The target was a DUF3168 domain-containing protein from Sphingomonas, possibly just one domain of it.

Target sequence: MSDSRWVRDIRVYCPVAPPTLAALIAGDPGAVERDATAAPLLAILRTPPLGDFGRYREVVELAIGYEGFRPDEGAVPTLGAVGEASWSPTVILTAIYDAEADVAALADALLAAHPWDVPVIAVSEPYRLLVRR

Starting binder, a 65-residue miniprotein: SAEKRFKKGVKISKILLKLLKKAGAPEEDLAEYERLLEKFKETREEEAYQEILDYYTDVMRRLRQ

Modelled complex:
Amino acid sequence: MSDSRWVRDIRVYCPVAPPTLAALIAGDPGAVERDATAAPLLAILRTPPLGDFGRYREVVELAIGYEGFRPDEGAVPTLGAVGEASWSPTVILTAIYDAEADVAALADALLAAHPWDVPVIAVSEPYRLLVRR
Amino acid sequence: SAEKRFKKGVKISKILLKLLKKAGAPEEDLAEYERLLEKFKETREEEAYQEILDYYTDVMRRLRQ
């Protein structure tokens, strides 16, 4: 019979330098820790109670890719030009935490540290994470 | 620009200091963090900034019981 934890996740879409993405693709996930943009966001995401699975701590999921976008008039893009489509090397950093945990200070810190004009940071509704009994 | 990256790094370092204080970090750890922050402000070196991030993580790991 399986049990579950009632959890949320926080998901940070983070621009990274092109050499960081290249290293990640080559199989060096530690490159994310050395990226000037991702490193401080990752430090915040590794802060309790984020990523606490008891015996495993500082759990962060990493996905790699690109974010496509077209800046419009009035945008202050980190990458790209107004009116032109761009693809930004991007990682997605996700930490799971107990749904009842108060992470407001950490979420505020992530927003303040994020480099984008319009940050993309999502917090889920509560959901069940299955666990072994 | 280099100046913009430096100012951003200082801003982030101050945000992390607030998180350490909220987490109840001992005064000696806060004092060491502030020493590292002053070192970064004086040198503007990326290595000094990375040292701040590493120390933040180290303190947070030690606070977990």
């Amino acid at each position: 019979m399986s049990d579950s934890r009632w959890v949320r996740d926080i998901r940070v879409y983070c621009p990274v330098a092109p050499p960081t993405l290249a290293a990640l693709i080559a199989g060096d996930p530690g490159a994310v820790e050395r990226d000037a943009t991702a490193a401080p966001l990752l430090a915040i995401l590794r802060t309790p109670p984020l990523g606490d699975f008891g015996r495993y701590r500082e759990v962060v999921e990493l996905a790699i890719g690109y974010e496509g976008f077209r800046p419009d008039e009035g945008a202050v893009p980190t990458l790209g030009a107004v009116g032109e489509a761009s693809w930004s090397p991007t990682v997605i950093l996700t930490a799971i935490y107990d749904a009842e945990a108060d992470v407001a200070a950490l979420a505020d810190a992530l927003l303040a540290a994020h480099p984008w004009d319009v940050p993309v940071i999502a917090v889920s509704e509560p959901y069940r994470l299955l666990v072994r009994r | 620009s280099a100046e913009k990256r430096f100012k951003k790094g200082v801003k982030i370092s101050k945000i992390l200091l607030k998180l350490l204080k909220k987490a109840g970090a001992p005064e000696e750890d806060l004092a060491e963090y502030e020493r590292l922050l002053e070192k970064f402000k004086e040198t503007r070196e990326e290595e000094a900034y990375q040292e701040i991030l590493d120390y933040y993580t180290d303190v947070m790991r030690r606070l977990r019981q």

The site was a largely nonpolar helical patch, including target Pro40, Ile44, Leu106 and several alanines, bordered by loops carrying Thr47, Arg57 and Glu58. The binder met it with helices 1 and 3.

All structures and outcomes here were predicted, not measured. Each mutant was made from, and compared with, the best binder so far, called the parent.

## Mutant 1: position 56

Tyr56 to Ala removed a helix 3 ring that lay against target Ala43 and hydrogen-bonded to Thr47. With this edit, the binder was predicted to bind far worse. No reliable complex emerged, suggesting that the tyrosine helped anchor it.

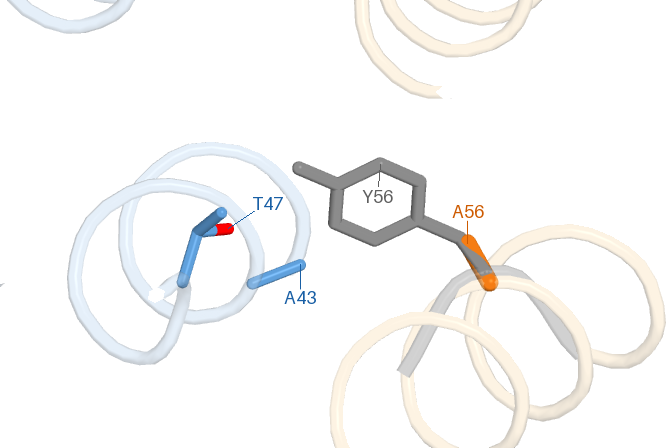
Tyr56 to Ala, overlaid on the parent's pose, with the old side chain gray, the new one orange, and target Ala43 and Thr47 blue. Only one of the repeated predictions is pictured each time, with dashes for its possible hydrogen bonds; a bond that most other predictions lack is treated as absent in the text.

## Mutant 2: positions 16, 56 and 61

Leu16 to Val, Tyr56 to Gln and Arg61 to Tyr replaced the partners of target Ile44, of Ala43 and Thr47, and of Glu58, respectively. Predicted affinity fell sharply. The binder had no dependable placement, and no single edit could be blamed.

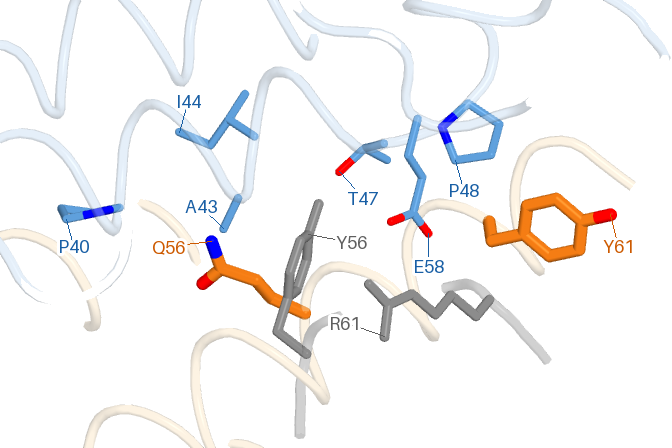
Tyr56 to Gln and Arg61 to Tyr near target Ala43, Thr47 and Glu58.

## Mutant 3: position 47

Glu47 to Asp shortened a helix 3 residue with no lasting target contact. The swap left predicted binding about level, and it was not kept. Aspartate made no steady contact either.

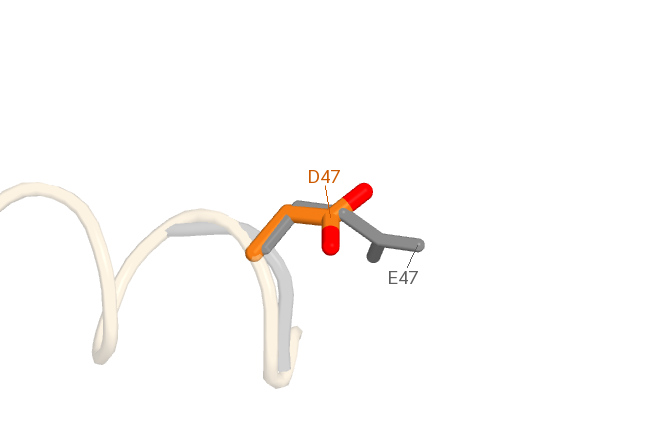
Glu47 to Asp, with no target residue nearby.

## Mutant 4: positions 16, 53 and 64

Leu16 to Lys, Leu53 to Val and Arg64 to Lys came together. The leucines had covered target Ile44, Ala39 and Pro40, while the arginine touched Pro48 and Arg57 and paired with Asp52. Binding was predicted to be far worse, with no convincing pose. Putting charge against nonpolar Ile44 may have contributed.

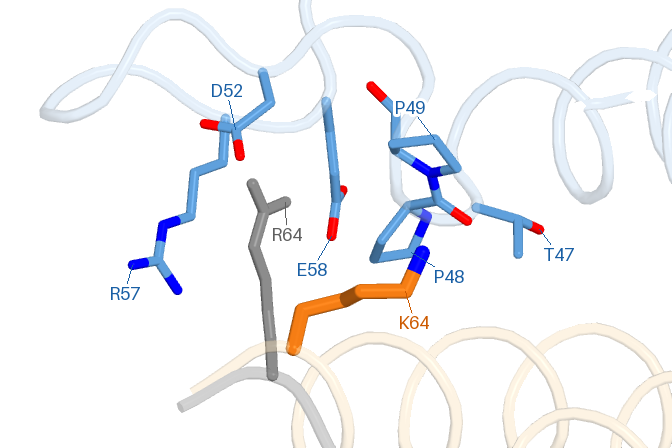
Arg64 to Lys, overlaid on the parent's pose near target Pro48, Asp52 and Arg57.

## Mutant 5: position 12

Ile12 to Tyr enlarged a helix 1 residue resting on target Pro40 and Ala113. Predicted affinity went down. Tyrosine kept both partners, and binder Lys11, Ile15 and Leu19 gained contacts, but Lys8 lost its hydrogen bond to the target's His114 backbone. The bulky ring perhaps nudged the helix.

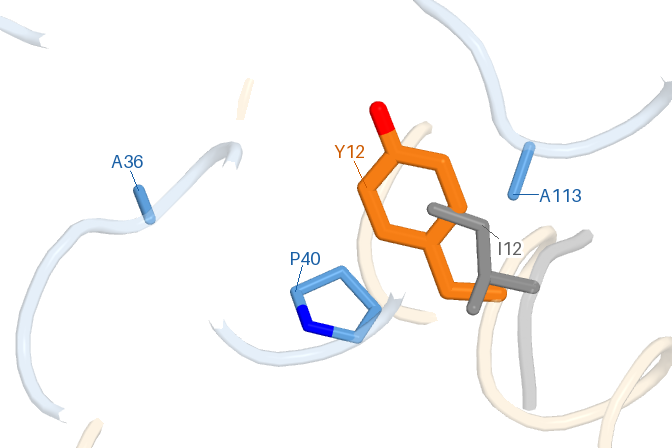
Ile12 to Tyr beside target Pro40 and Ala113.

## Mutant 6: positions 50, 56 and 61

Gln50 to Tyr changed a residue grazing target Glu33, Tyr56 to Phe removed the hydroxyl bonded to target Thr47, and Arg61 to Met removed the charge paired with target Glu58. The swaps gave a weaker predicted binder.

Tyr50 lay against target Arg34 and Ala39, hydrogen-bonding to the former's backbone. Phe56 still met target Ala43, and Met61 touched target Pro48, Arg57 and Glu58. The lost polar interactions, including binder Lys8's hydrogen bond, probably outweighed the added packing.

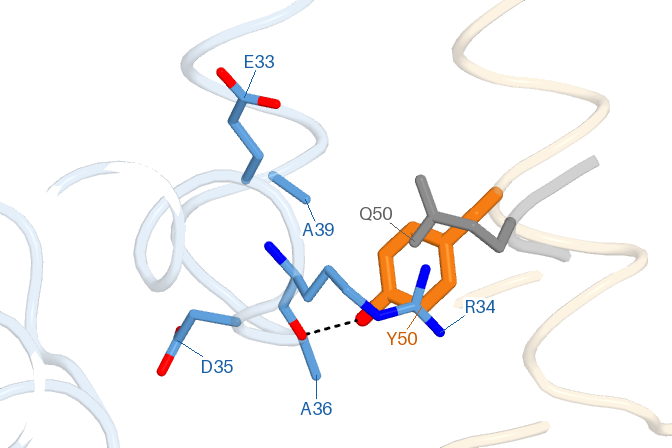
Gln50 to Tyr beside target Glu33, Arg34 and Ala39.

## Mutant 7: position 61

Arg61 to Lys kept the positive charge that had formed a salt bridge with target Glu58. With lysine there, the binder was expected to bind worse. Contact survived but the bridge did not, suggesting that arginine's reach and forked tip mattered.

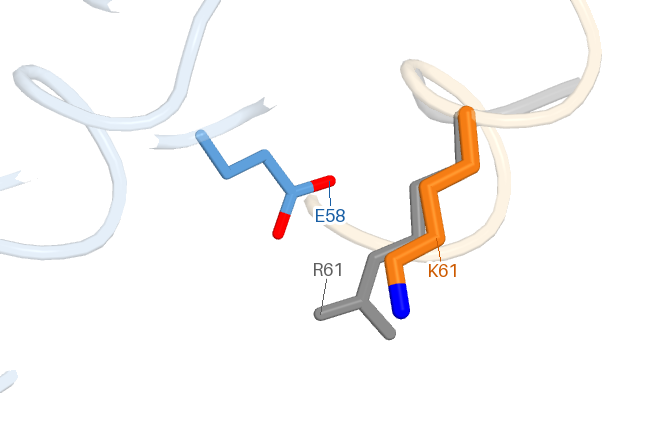
Arg61 to Lys beside target Glu58.

## Mutant 8: positions 8, 12 and 19

Lys8 to Arg, Ile12 to Phe and Leu19 to Gln altered helix 1's contacts with target His114, with Pro40 and Ala113, and with Ala105, Leu106 and Ala109. Computed affinity dropped steeply, and the pose became uncertain. Crowding at 12 or a polar group at 19 could have contributed.

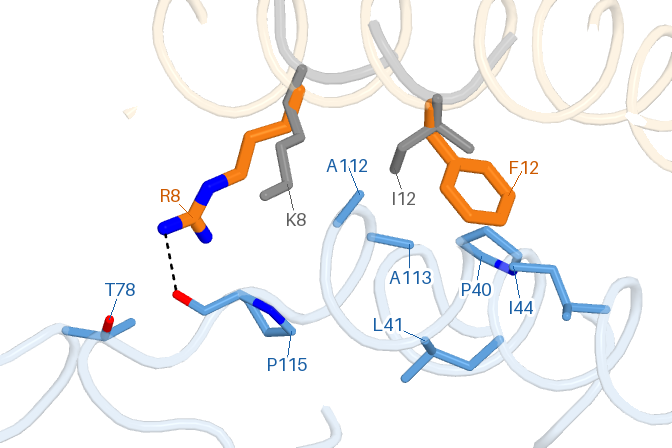
Ile12 to Phe and Lys8 to Arg near target Pro40, Ala112 and Ala113.

## Mutant 9: position 56

Tyr56 to Leu offered target Ala43 and Thr47 a smaller, purely nonpolar partner. The binder ended up far weaker in the prediction, with no reliable placement. Hydrophobicity alone apparently could not replace tyrosine.

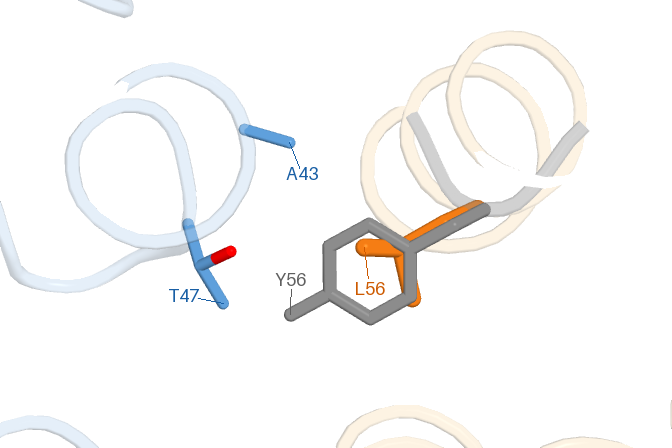
Tyr56 to Leu beside target Ala43 and Thr47.

## Mutant 10: positions 8, 11 and 53

Lys8 to His, Lys11 to Arg and Leu53 to Lys changed residues that bonded to target His114, brushed Ala112, and covered Ala39 and Pro40, respectively. This binder was predicted to bind far worse and could not be placed confidently. Burying a charge at 53 was one plausible cause.

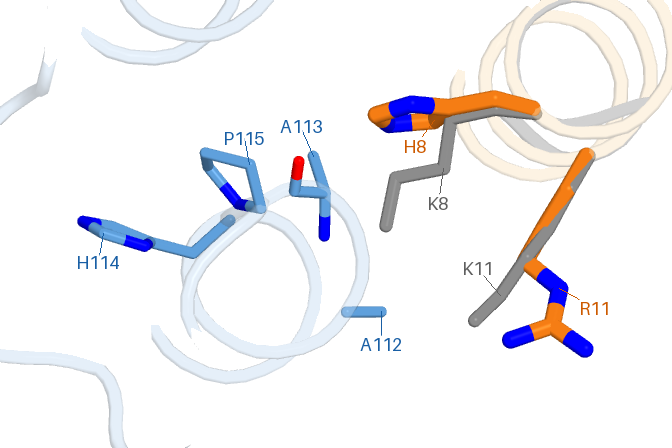
Lys8 to His and Lys11 to Arg, overlaid on the parent's pose near target Ala112 and His114.

## Mutant 11: position 56

Tyr56 to Trp enlarged the ring facing target Ala43 and Thr47. Predicted affinity plunged, leaving no trustworthy pose. Taken with the earlier replacements, this suggested that both tyrosine's shape and its hydroxyl suited the spot.

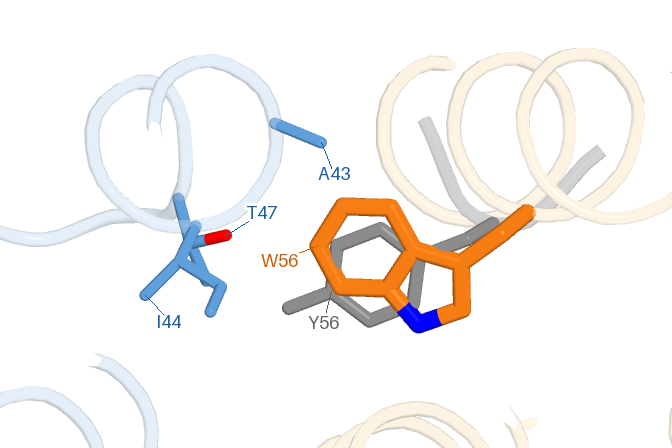
Tyr56 to Trp beside target Ala43, Ile44 and Thr47.

## Mutant 12: positions 8, 9 and 60

Lys8 to Gln, Gly9 to Gln and Met60 to Gln came together. The lysine had bonded to target His114, the glycine had no regular partner, and the methionine leaned on target Thr47. The swaps produced a stronger predicted binder, which became the parent.

Gln8 only skimmed target Ala112 and Ala113, Gln9 found no steady partner, and Gln60 still met target Thr47, so contacts did not explain the gain. Replacing flexible glycine may have steadied helix 1, but that edit was never tested alone.

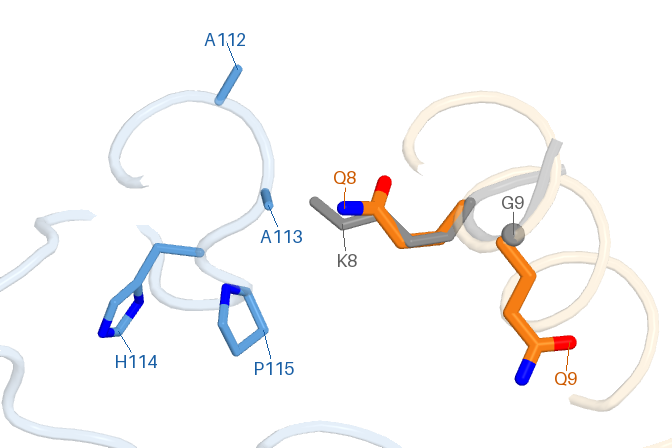
Lys8 to Gln and Gly9 to Gln near target Ala112, Ala113 and His114.

## Mutant 13: position 15

Ile15 to Val trimmed a helix 1 residue covering target Ala109 and Ala112. With valine, the binder was predicted to bind about equally well, and the parent stayed. Only the Ala109 contact remained, so the other seemed dispensable.

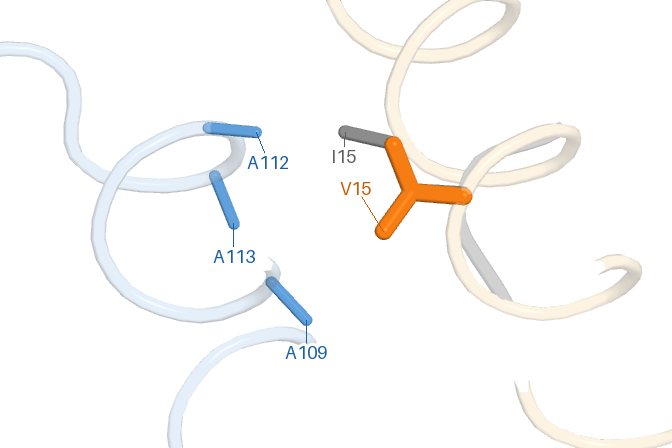
Ile15 to Val beside target Ala109 and Ala112.

## Mutant 14: positions 5, 16 and 64

Arg5 to Glu, Leu16 to Tyr and Arg64 to Lys replaced residues that grazed target Ala36, covered Ile44, and met Pro48 and Arg57, respectively. Modelled affinity was far down, with no clear pose. Tyrosine may have been too bulky at 16, though the effects were inseparable.

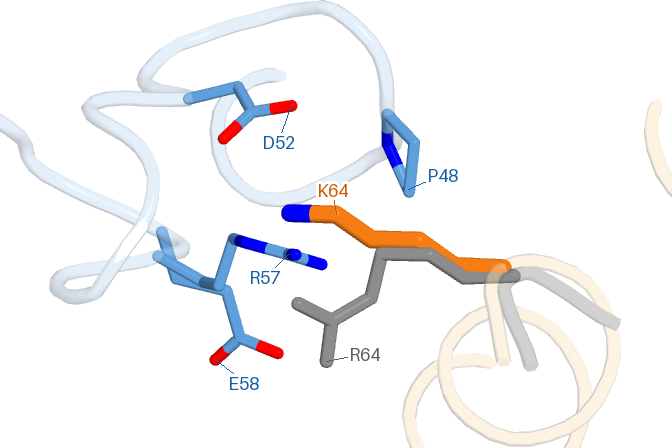
Arg64 to Lys, overlaid on the parent's pose near target Pro48 and Arg57.

## Mutant 15: position 5

Arg5 to Ile removed a helix 1 charge that just reached target Ala36. The swap left predicted binding much like the parent's and was not kept. Isoleucine lost that faint contact, apparently at little cost.

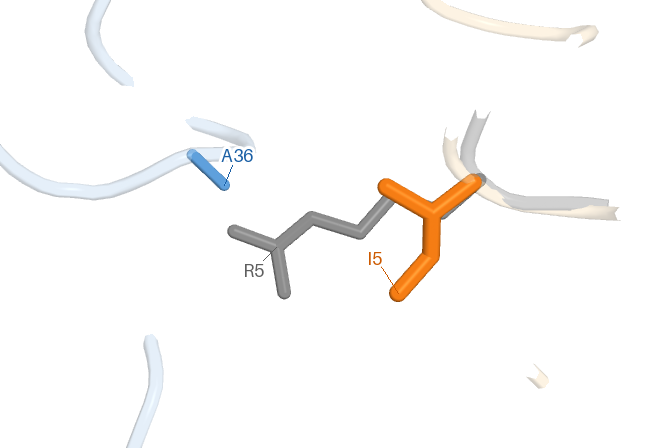
Arg5 to Ile near target Ala36.

## Mutant 16: positions 47, 60 and 64

Glu47 to Asp, away from the interface, joined Gln60 to Met beside target Thr47 and Arg64 to Ser beside target Pro48 and Arg57. The binder was expected to bind about as well, so the parent stayed. Met60 kept its contact, while Ser64 touched only target Pro48. Relief of repulsion from target Arg57 may have offset the lost packing.

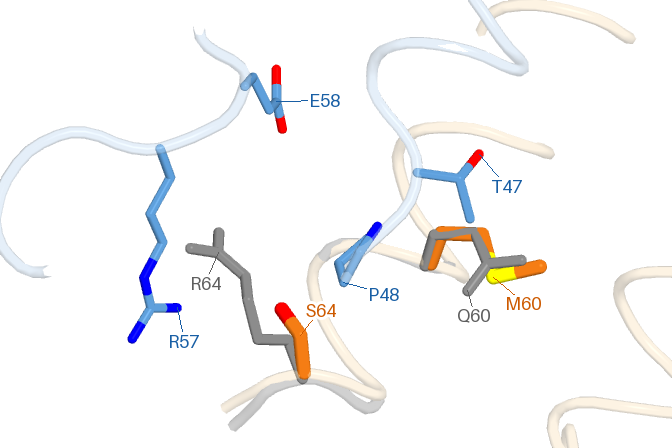
Arg64 to Ser and Gln60 to Met near target Thr47, Pro48 and Arg57.

## Mutant 17: position 5

Arg5 to Lys kept the charge on the residue brushing target Ala36. Predicted affinity was essentially flat, and the edit was dropped. Lysine made the same glancing contact, consistent with a peripheral role.

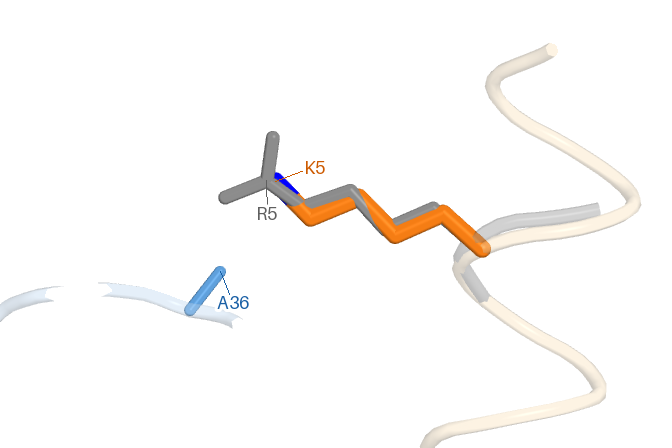
Arg5 to Lys near target Ala36.

## Mutant 18: position 50

Gln50 to Phe put a ring on helix 3 where glutamine had scarcely reached target Glu33. The swap gave a stronger predicted binder and was kept. Phenylalanine settled against target Arg34, Ala36 and Ala39, probably extending the buried surface. Tyrosine had reached this patch in mutant 6, where accompanying edits may have masked a benefit.

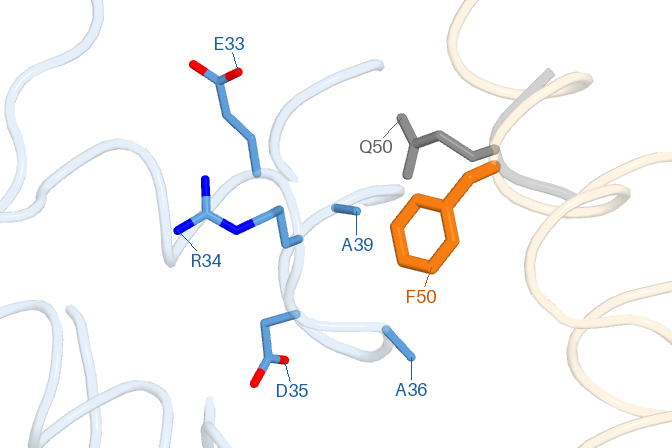
Gln50 to Phe beside target Arg34, Ala36 and Ala39.

## What the predictions favored

The best design carried Lys8 to Gln, Gly9 to Gln, Gln50 to Phe and Met60 to Gln. It had a confidently modelled interface and was predicted to bind far better than the start.

Final sequence: SAEKRFKQQVKISKILLKLLKKAGAPEEDLAEYERLLEKFKETREEEAYFEILDYYTDVQRRLRQ

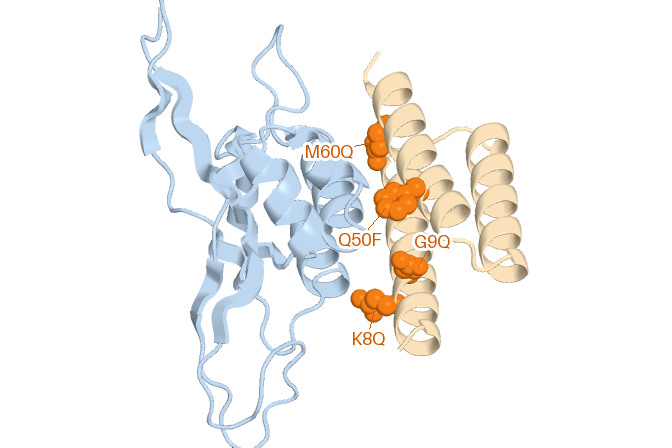
The final complex, with the target pale blue, the binder pale orange and the changed side chains as orange spheres.

On binder helix 3, the predictions favored Tyr56 for target Ala43 and Thr47, Arg61 for a salt bridge to target Glu58, and Phe50 for the patch around target Ala39. Medium-sized aliphatic side chains at binder Ile12, Ile15, Leu16, Leu19 and Leu53 covered the alanine-rich surface, although those leucines were only changed alongside other residues. Binder positions 5 and 47 tolerated the single edits tried, 15 accepted valine, and 60 and 64 appeared to have some latitude.

The predictions argued against replacing Tyr56, shortening Arg61 to lysine or putting a large ring at 12. More tentatively, they favored keeping charged and polar side chains out of positions 16, 19 and 53.